The target is a bacterial protein containing an RNA polymerase sigma-70 region 2 domain. Its binding site is a helical surface where nonpolar and aromatic side chains lie among several arginines.

Target sequence: MSPDSDHSAPHNDRERRIRELARLWTAAQPTVSAYIASLVYDFRDRDDVLQDVAVAVVDHFEAYDPTRPFLAWALGVARNQVKMYCRTRGRDRHVFDSAAMEAVAEAMAESPQTSVQIARYLADCYAHLDDRARKLCELRYAHGLKPAAIAAAGKQTANTVAKSLQRIREQLRDCIERKTVAGEG

Starting design, a 68-residue minibinder: MSPEERFERLSGEVVERYAPDEPPEVKEAIRRRLEDNRDELIEILERFRDNEEKAKIGFELYYLIFIN

A model of the two together, with the target as the first chain:
Amino acid sequence: MSPDSDHSAPHNDRERRIRELARLWTAAQPTVSAYIASLVYDFRDRDDVLQDVAVAVVDHFEAYDPTRPFLAWALGVARNQVKMYCRTRGRDRHVFDSAAMEAVAEAMAESPQTSVQIARYLADCYAHLDDRARKLCELRYAHGLKPAAIAAAGKQTANTVAKSLQRIREQLRDCIERKTVAGEG
Amino acid sequence: MSPEERFERLSGEVVERYAPDEPPEVKEAIRRRLEDNRDELIEILERFRDNEEKAKIGFELYYLIFIN
Repeated sequence: MSPDSDHSAPHNDRERRIRELARLWTAAQPTVSAYIASLVYDFRDRDDVLQDVAVAVVDHFEAYDPTRPFLAWALGVARNQVKMYCRTRGRDRHVFDSAAMEAVAEAMAESPQTSVQIARYLADCYAHLDDRARKLCELRYAHGLKPAAIAAAGKQTANTVAKSLQRIREQLRDCIERKTVAGEG
Repeated sequence: MSPEERFERLSGEVVERYAPDEPPEVKEAIRRRLEDNRDELIEILERFRDNEEKAKIGFELYYLIFIN
């Protein structure tokens, strides 16, 4: 990477594309991992296949059509890597044909990033909490204070603090569920 | 620190915080459930990569709401 911002067309374009790939892959990786997990039973092999997909994504990113969803393309890359894994290992248990692998990839692309969307919804819902609720979460979850310690500082009972934290978690869960039903994202 | 290393560290903190006195098989079950949600938890860590407090909050809230 250049030590300074570089506006030379070919070099700057390549660096910009590398950063874009990193962002796209980070967003897609959870869904790709879930796809691999649905087809590769050996827990230790899943990480190896995911690494192979990551390499293939990097190697073929120039062929990615940016007018189409990156997740759909990345799942196609993952399908090819799972096919190679199945051939290489010579496995005869739970061997899936190409049509089944394609159908799973298409279903996951059509219902994109449910797991990633839930994490994004949580971040959005958290940002909309009022200031008092966010402060309680900071004290409890970032700073590790137990409800009794929080209560001592705020002239509340430990039970009142614990109930408030429980209500906040339920509020977040309800917010996330509403976004999921609405299909936001 | 890599997202994998942050995940491993925060997963260990969750086990020690919410199951400190449990037998090893219970701790392992919790770690397996965290691992089953690795992708979502890493996404939370990446969304808050510039704010360690928010990353911890998001990680623990996700665990308590969806995993625990």

All structures and binding effects described here come from computation rather than measurement. Residues numbered above 100 belong to the target, and lower numbers are the binder's unless stated otherwise.

The starting design is the first reference, meaning the best design so far, from which each mutant is made and against which it is judged. Its second helix runs along target S115 to A123, while its third presents I57, L61, L64 and I65 to the surface around Y126, Y141 and R169.

E35Y+K56I+I65Q underperforms in silico and yields no reliable pose. In the reference, E35 has no stable target contact, K56 rests on A142, and I65 lies against R169, L172 and R173. A polar amide may suit that last patch poorly, although the three substitutions are not separated.

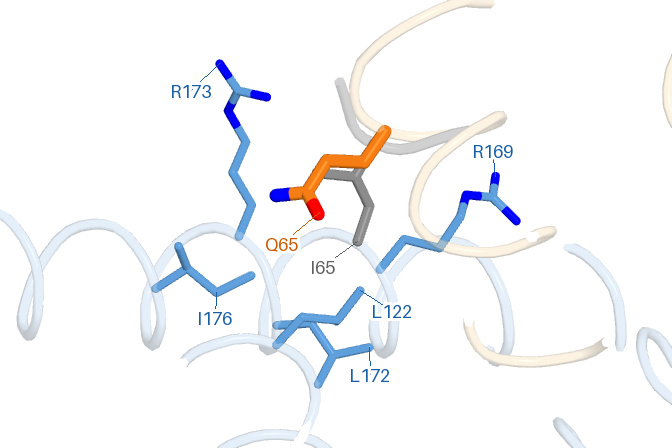
I65Q overlaid on the earlier pose near target R169, L172 and R173, with the old side chain gray, the new one orange and target residues blue. In every panel, a dashed line is a polar contact in that particular model; only those that persist from model to model count as bonds in the text.

With E43K+I57K+I65L, the modelled interface deteriorates sharply, and the binder cannot be placed with confidence. Lysine at 43 would turn a salt bridge with R120 into repulsion, and lysine at 57 would put charge where isoleucine nestles against Y126, C137 and Y141. Leucine changes the branching at 65.

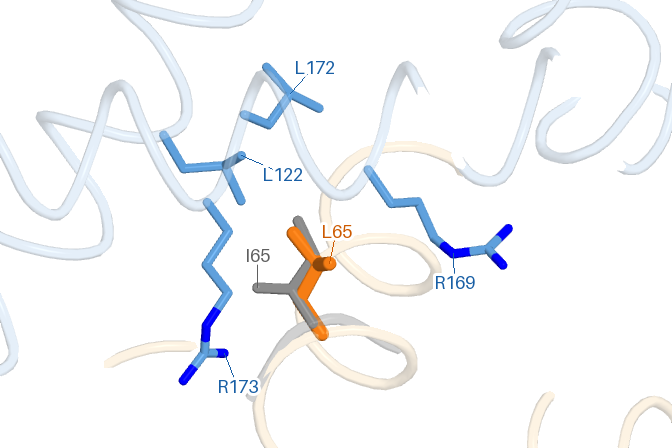
I65L overlaid on the earlier pose beside target R169, L172 and R173.

E40Q+E46H+I57L is expected to reduce affinity greatly, and no dependable pose emerges. Reference E40 touches S115, whereas E46 has no steady partner. Because I57 is so extensively engaged, even its isomer may fit badly, though the other substitutions could contribute.

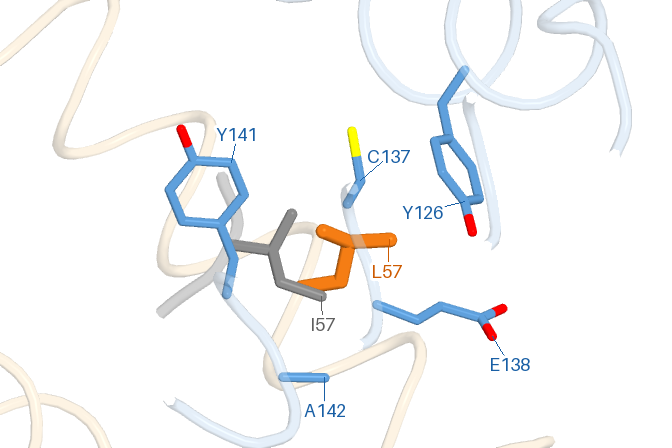
I57L among target Y126, C137, E138, Y141 and A142.

M1P underperforms in silico. Neither methionine nor proline at the binder's N-terminus holds a contact with the target, so the interface offers no explanation.

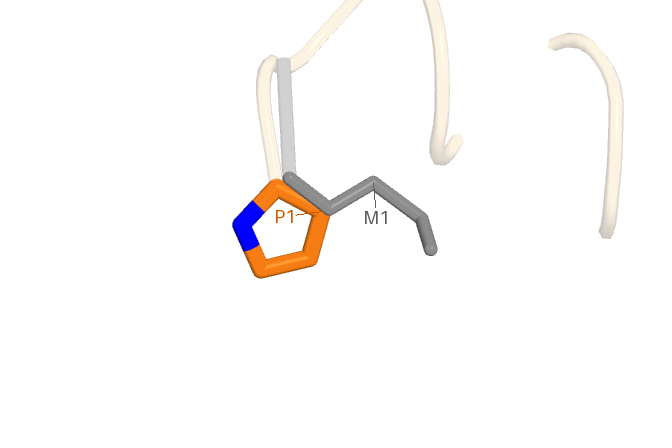
M1P, with no target residue near enough to be drawn.

For R47G+Y62L+F66N, the modelled interface deteriorates severely, leaving the pose uncertain. Glycine removes a like charge near R120, but also the packing against it. The mutant also gives up the rings of Y62, on L122, and F66, on I118 and I176, plausibly sacrificing too much nonpolar contact.

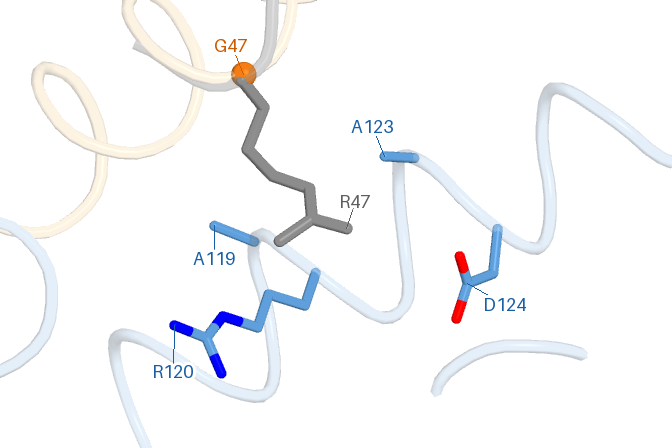
R47G overlaid on the earlier pose near target R120 and A123.

E40Q alone leaves predicted affinity essentially unchanged. The pose shifts, but glutamine meets S115 as glutamate does. The charge therefore seems dispensable, and the earlier loss with E40Q+E46H+I57L probably involves the other substitutions.

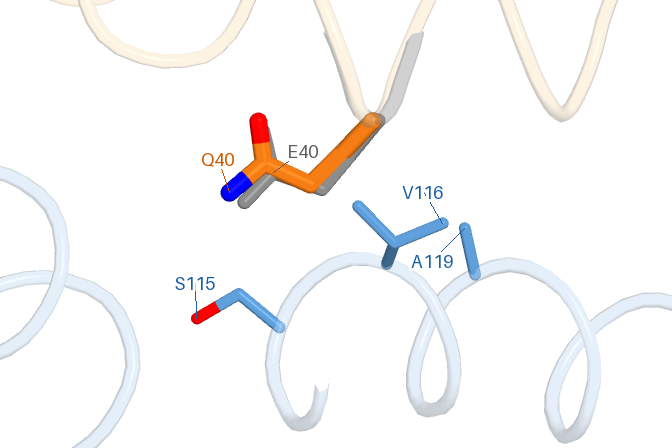
E40Q near target S115, V116 and A119, with the old binder overlaid on the new pose.

R17N+E40Q+F66Y outperforms the reference in silico and replaces it. N17, which only grazes K146, removes a positive charge near R140. Q40 now hydrogen-bonds to the backbone of S115 and A119 and reaches I118, while Y66 retains the ring's contacts with I118 and I176. Elsewhere, Y62 loses L122 and I65 loses L172. Relieved repulsion and new hydrogen bonds may both help, but no single substitution can be credited.

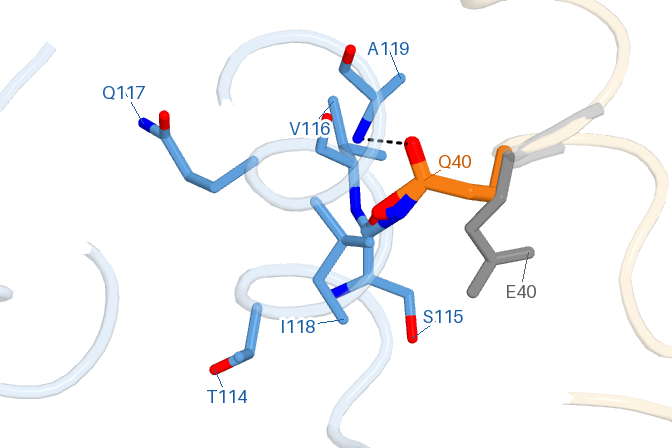
E40Q beside target S115, I118 and A119.

Q40L+E53F+Y62W is expected to reduce affinity. In a shifted pose, L40 lies against S115, I118 and A119, F53 against A142 and H143, and W62 adds L122 to the existing I118 contact. However, the hydrogen bonds from Q40 to the target backbone and from E53 to H143 disappear, and Y66 leaves I176. The added hydrophobic surface apparently does not compensate.

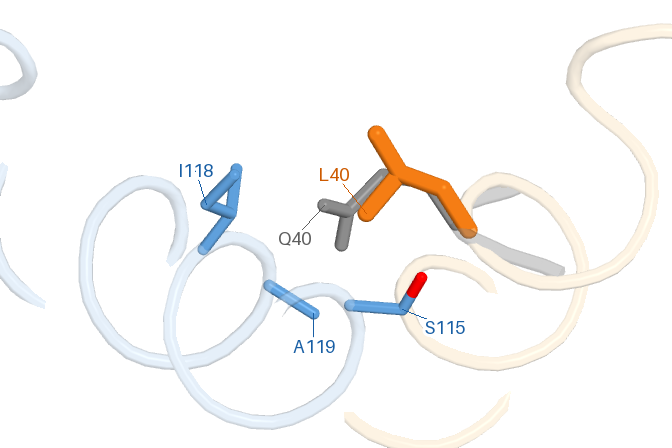
Q40L near target S115, I118 and A119, with the old binder overlaid on the new pose.

N17F+Q40R+I44Y underperforms by a wide margin in silico, with no trustworthy pose. N17 is peripheral, but Q40 and I44 sit directly against the target helix at S115 and A119. Those small residues may bring the helices too close to accommodate arginine and tyrosine.

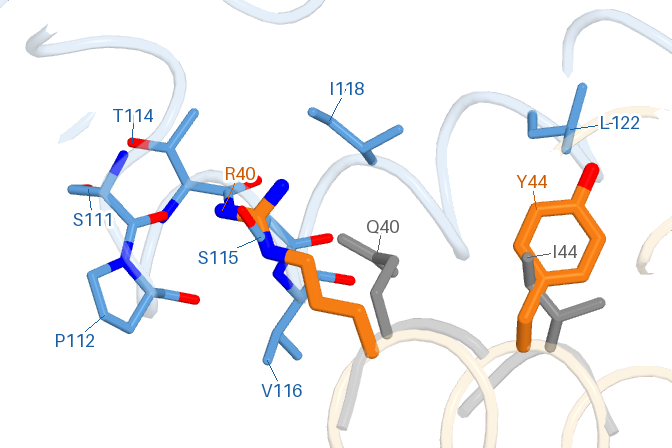
Q40R+I44Y overlaid on the earlier pose near target S115, I118 and L122.

Y62F performs on a par with the reference in silico and is not retained. Phenylalanine keeps I118 and adds L122, while Q40 loses I118. The tyrosine hydroxyl appears to matter little.

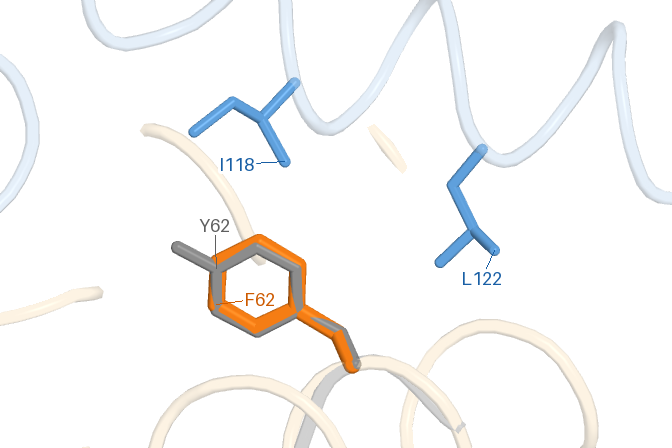
Y62F beside target I118 and L122, with the old binder overlaid on the new pose.

I65T is expected to reduce affinity drastically. This single substitution, where isoleucine presses against R169 and R173, is enough to leave the pose unresolved. Threonine is similarly branched but smaller and polar, which suggests that the aliphatic stems of these arginines need a substantial hydrophobic partner.

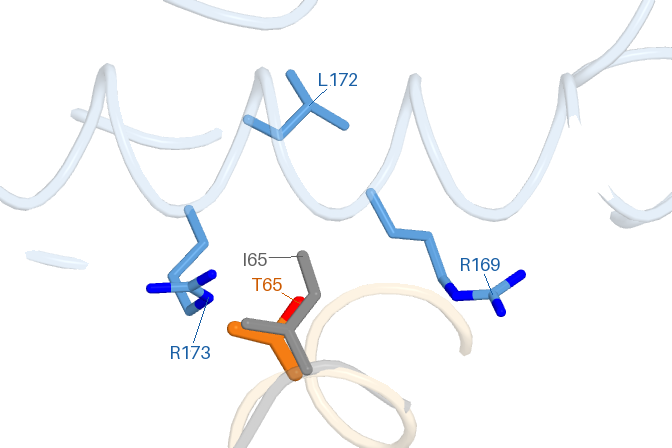
I65T overlaid on the earlier pose near target R169, L172 and R173.

With E53D, the modelled interface improves, and this mutant becomes the reference. The shorter acid stays on A142 but gives up the hydrogen bond to H143, and Q40 loses I118. These contacts do not account for the gain.

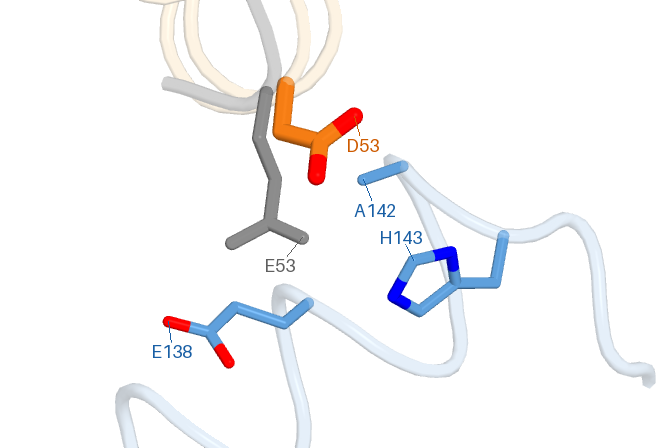
E53D near target E138, A142 and H143.

Y18L underperforms in silico. Tyrosine brushes R140 and Y141, whereas leucine makes no lasting contact. The pose shifts, with I65 gaining a backbone hydrogen bond to R173 and Y66 a contact with I118. The loss despite these additions suggests that the ring at 18 helps to seat the binder.

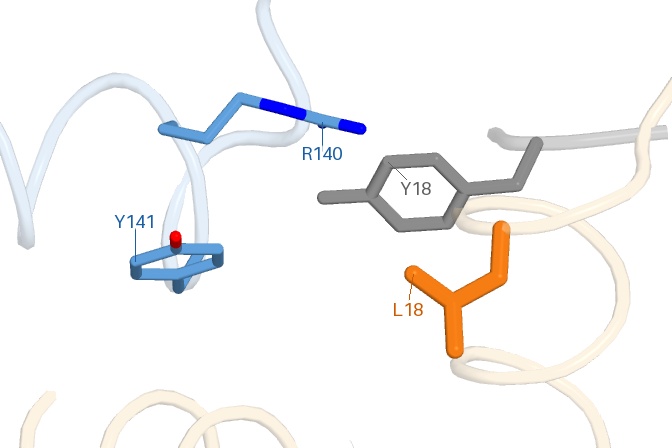
Y18L beside target R140 and Y141.

G58V makes little difference to predicted affinity, so the reference stands. Valine fills space against L122 and Y126, where glycine scarcely reaches L122, and E43 gains packing with R120. Possibly offsetting this, R47 loses A119, Y62 loses I118, and binder R33 meets the like-charged target R23.

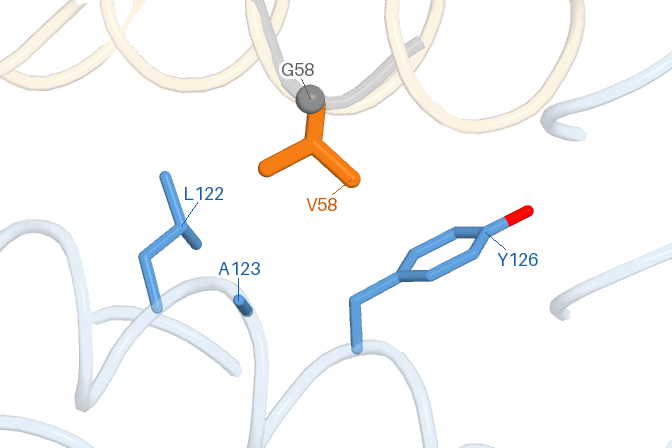
G58V near target L122, A123 and Y126, with the old binder overlaid on the new pose.

D39P+G58V+E60S is expected to enhance affinity, and all three substitutions are carried forward. V58 again engages L122 and Y126, P39 skims V116 where aspartate has no steady contact, and S60 keeps the glutamate's contact with Y141. As the pose shifts, Y18 settles onto R140 and Y141 and E43 onto R120, although R47 loses A119 and Y62 loses I118. The smaller serine may make room for Y18. Since G58V alone is neutral, the gain seems to require at least one of its companions.

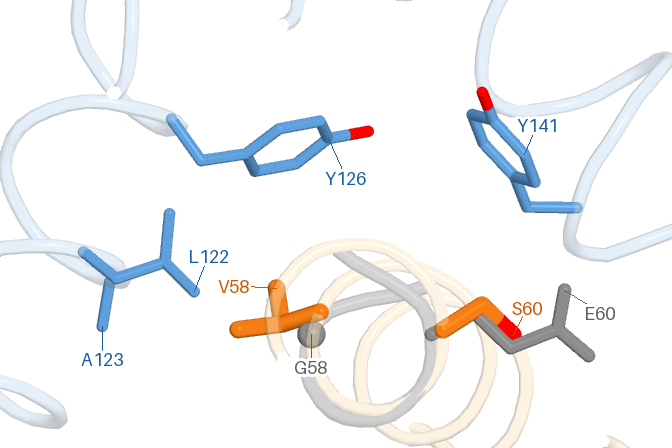
G58V+E60S near target L122, Y126 and Y141, with the old binder overlaid on the new pose.

The modelled interface deteriorates with E43K+I65V+I67M. K43 touches P112 in place of V116, A119 and R120, forfeiting the salt bridge. V65 preserves the isoleucine's contacts and adds L172, while M67 loses a marginal contact with target R23. In the shifted pose, V58 leaves L122 and Y126 and I57 leaves C137, despite new contacts from N17, K56 and L61. The charge reversal is a plausible cause, but it is not isolated.

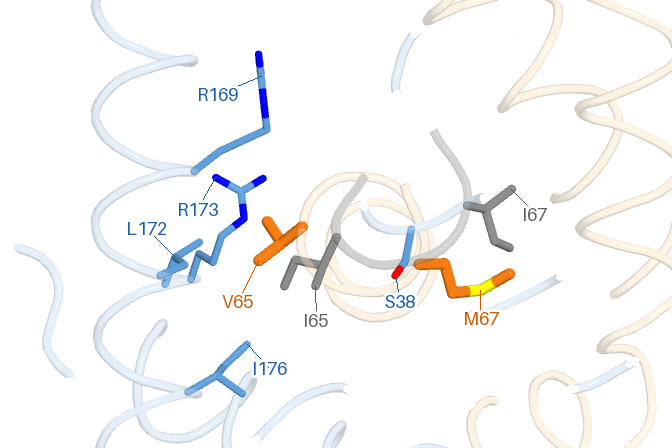
I65V+I67M near target S38, R169, L172 and R173, with the old binder overlaid on the new pose.

F48Y+D53H+L61F strongly underperforms in silico and gives no credible pose. In the reference, F48 covers A123, D53 meets A142, and L61 is enclosed by Y126, Y141, R169 and L172. A rigid phenyl ring may overfill that pocket, though the other substitutions may share responsibility.

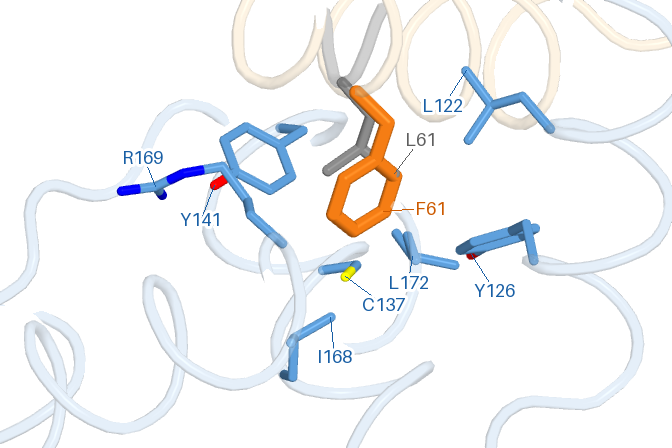
L61F overlaid on the earlier pose among target Y126, Y141, R169 and L172.

The best design overall carries R17N+D39P+E40Q+E53D+G58V+E60S+F66Y. It far outperforms the starting design in silico, and its interface is predicted with confidence.

Final sequence: MSPEERFERLSGEVVENYAPDEPPEVKEAIRRRLEDNRPQLIEILERFRDNEDKAKIVFSLYYLIYIN

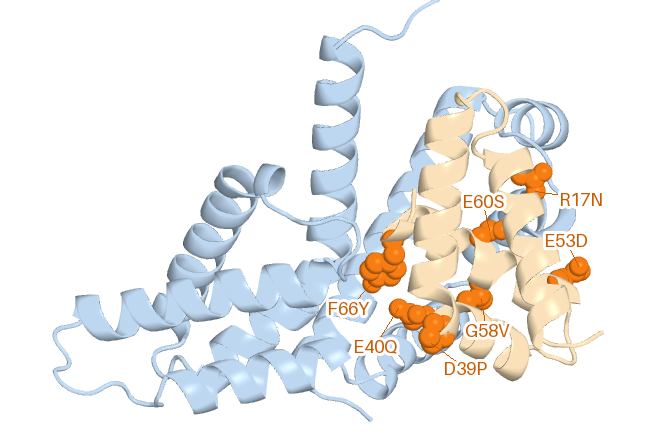
The final complex, with the target pale blue, the binder pale orange and side chains that differ from the start as orange spheres.

The predictions favor a binder whose third helix presents an aliphatic face: I57 against Y126, C137 and Y141, L61 and L64 toward Y141 and R169, and I65 along R169 and R173. The evidence is most direct at 65, since 57 and 61 change only alongside other positions. Aromatic residues border this face, with Y18 on R140 and Y141, F48 on A123, tyrosine or phenylalanine at 62 near L122, and Y66 on I118 and I176.

Around this core, the models favor an acid at 43 opposite R120 and aspartate at 53. They also favor neutral amides at 17 and 40 together with Y66, and V58 together with P39 and S60. They disfavor threonine at 65 and leucine at 18 and, on the weaker evidence of combined substitutions, lysine at 43, bulkier residues at 40, 44 or 61, replacement of I57, and loss of the rings at 62 and 66.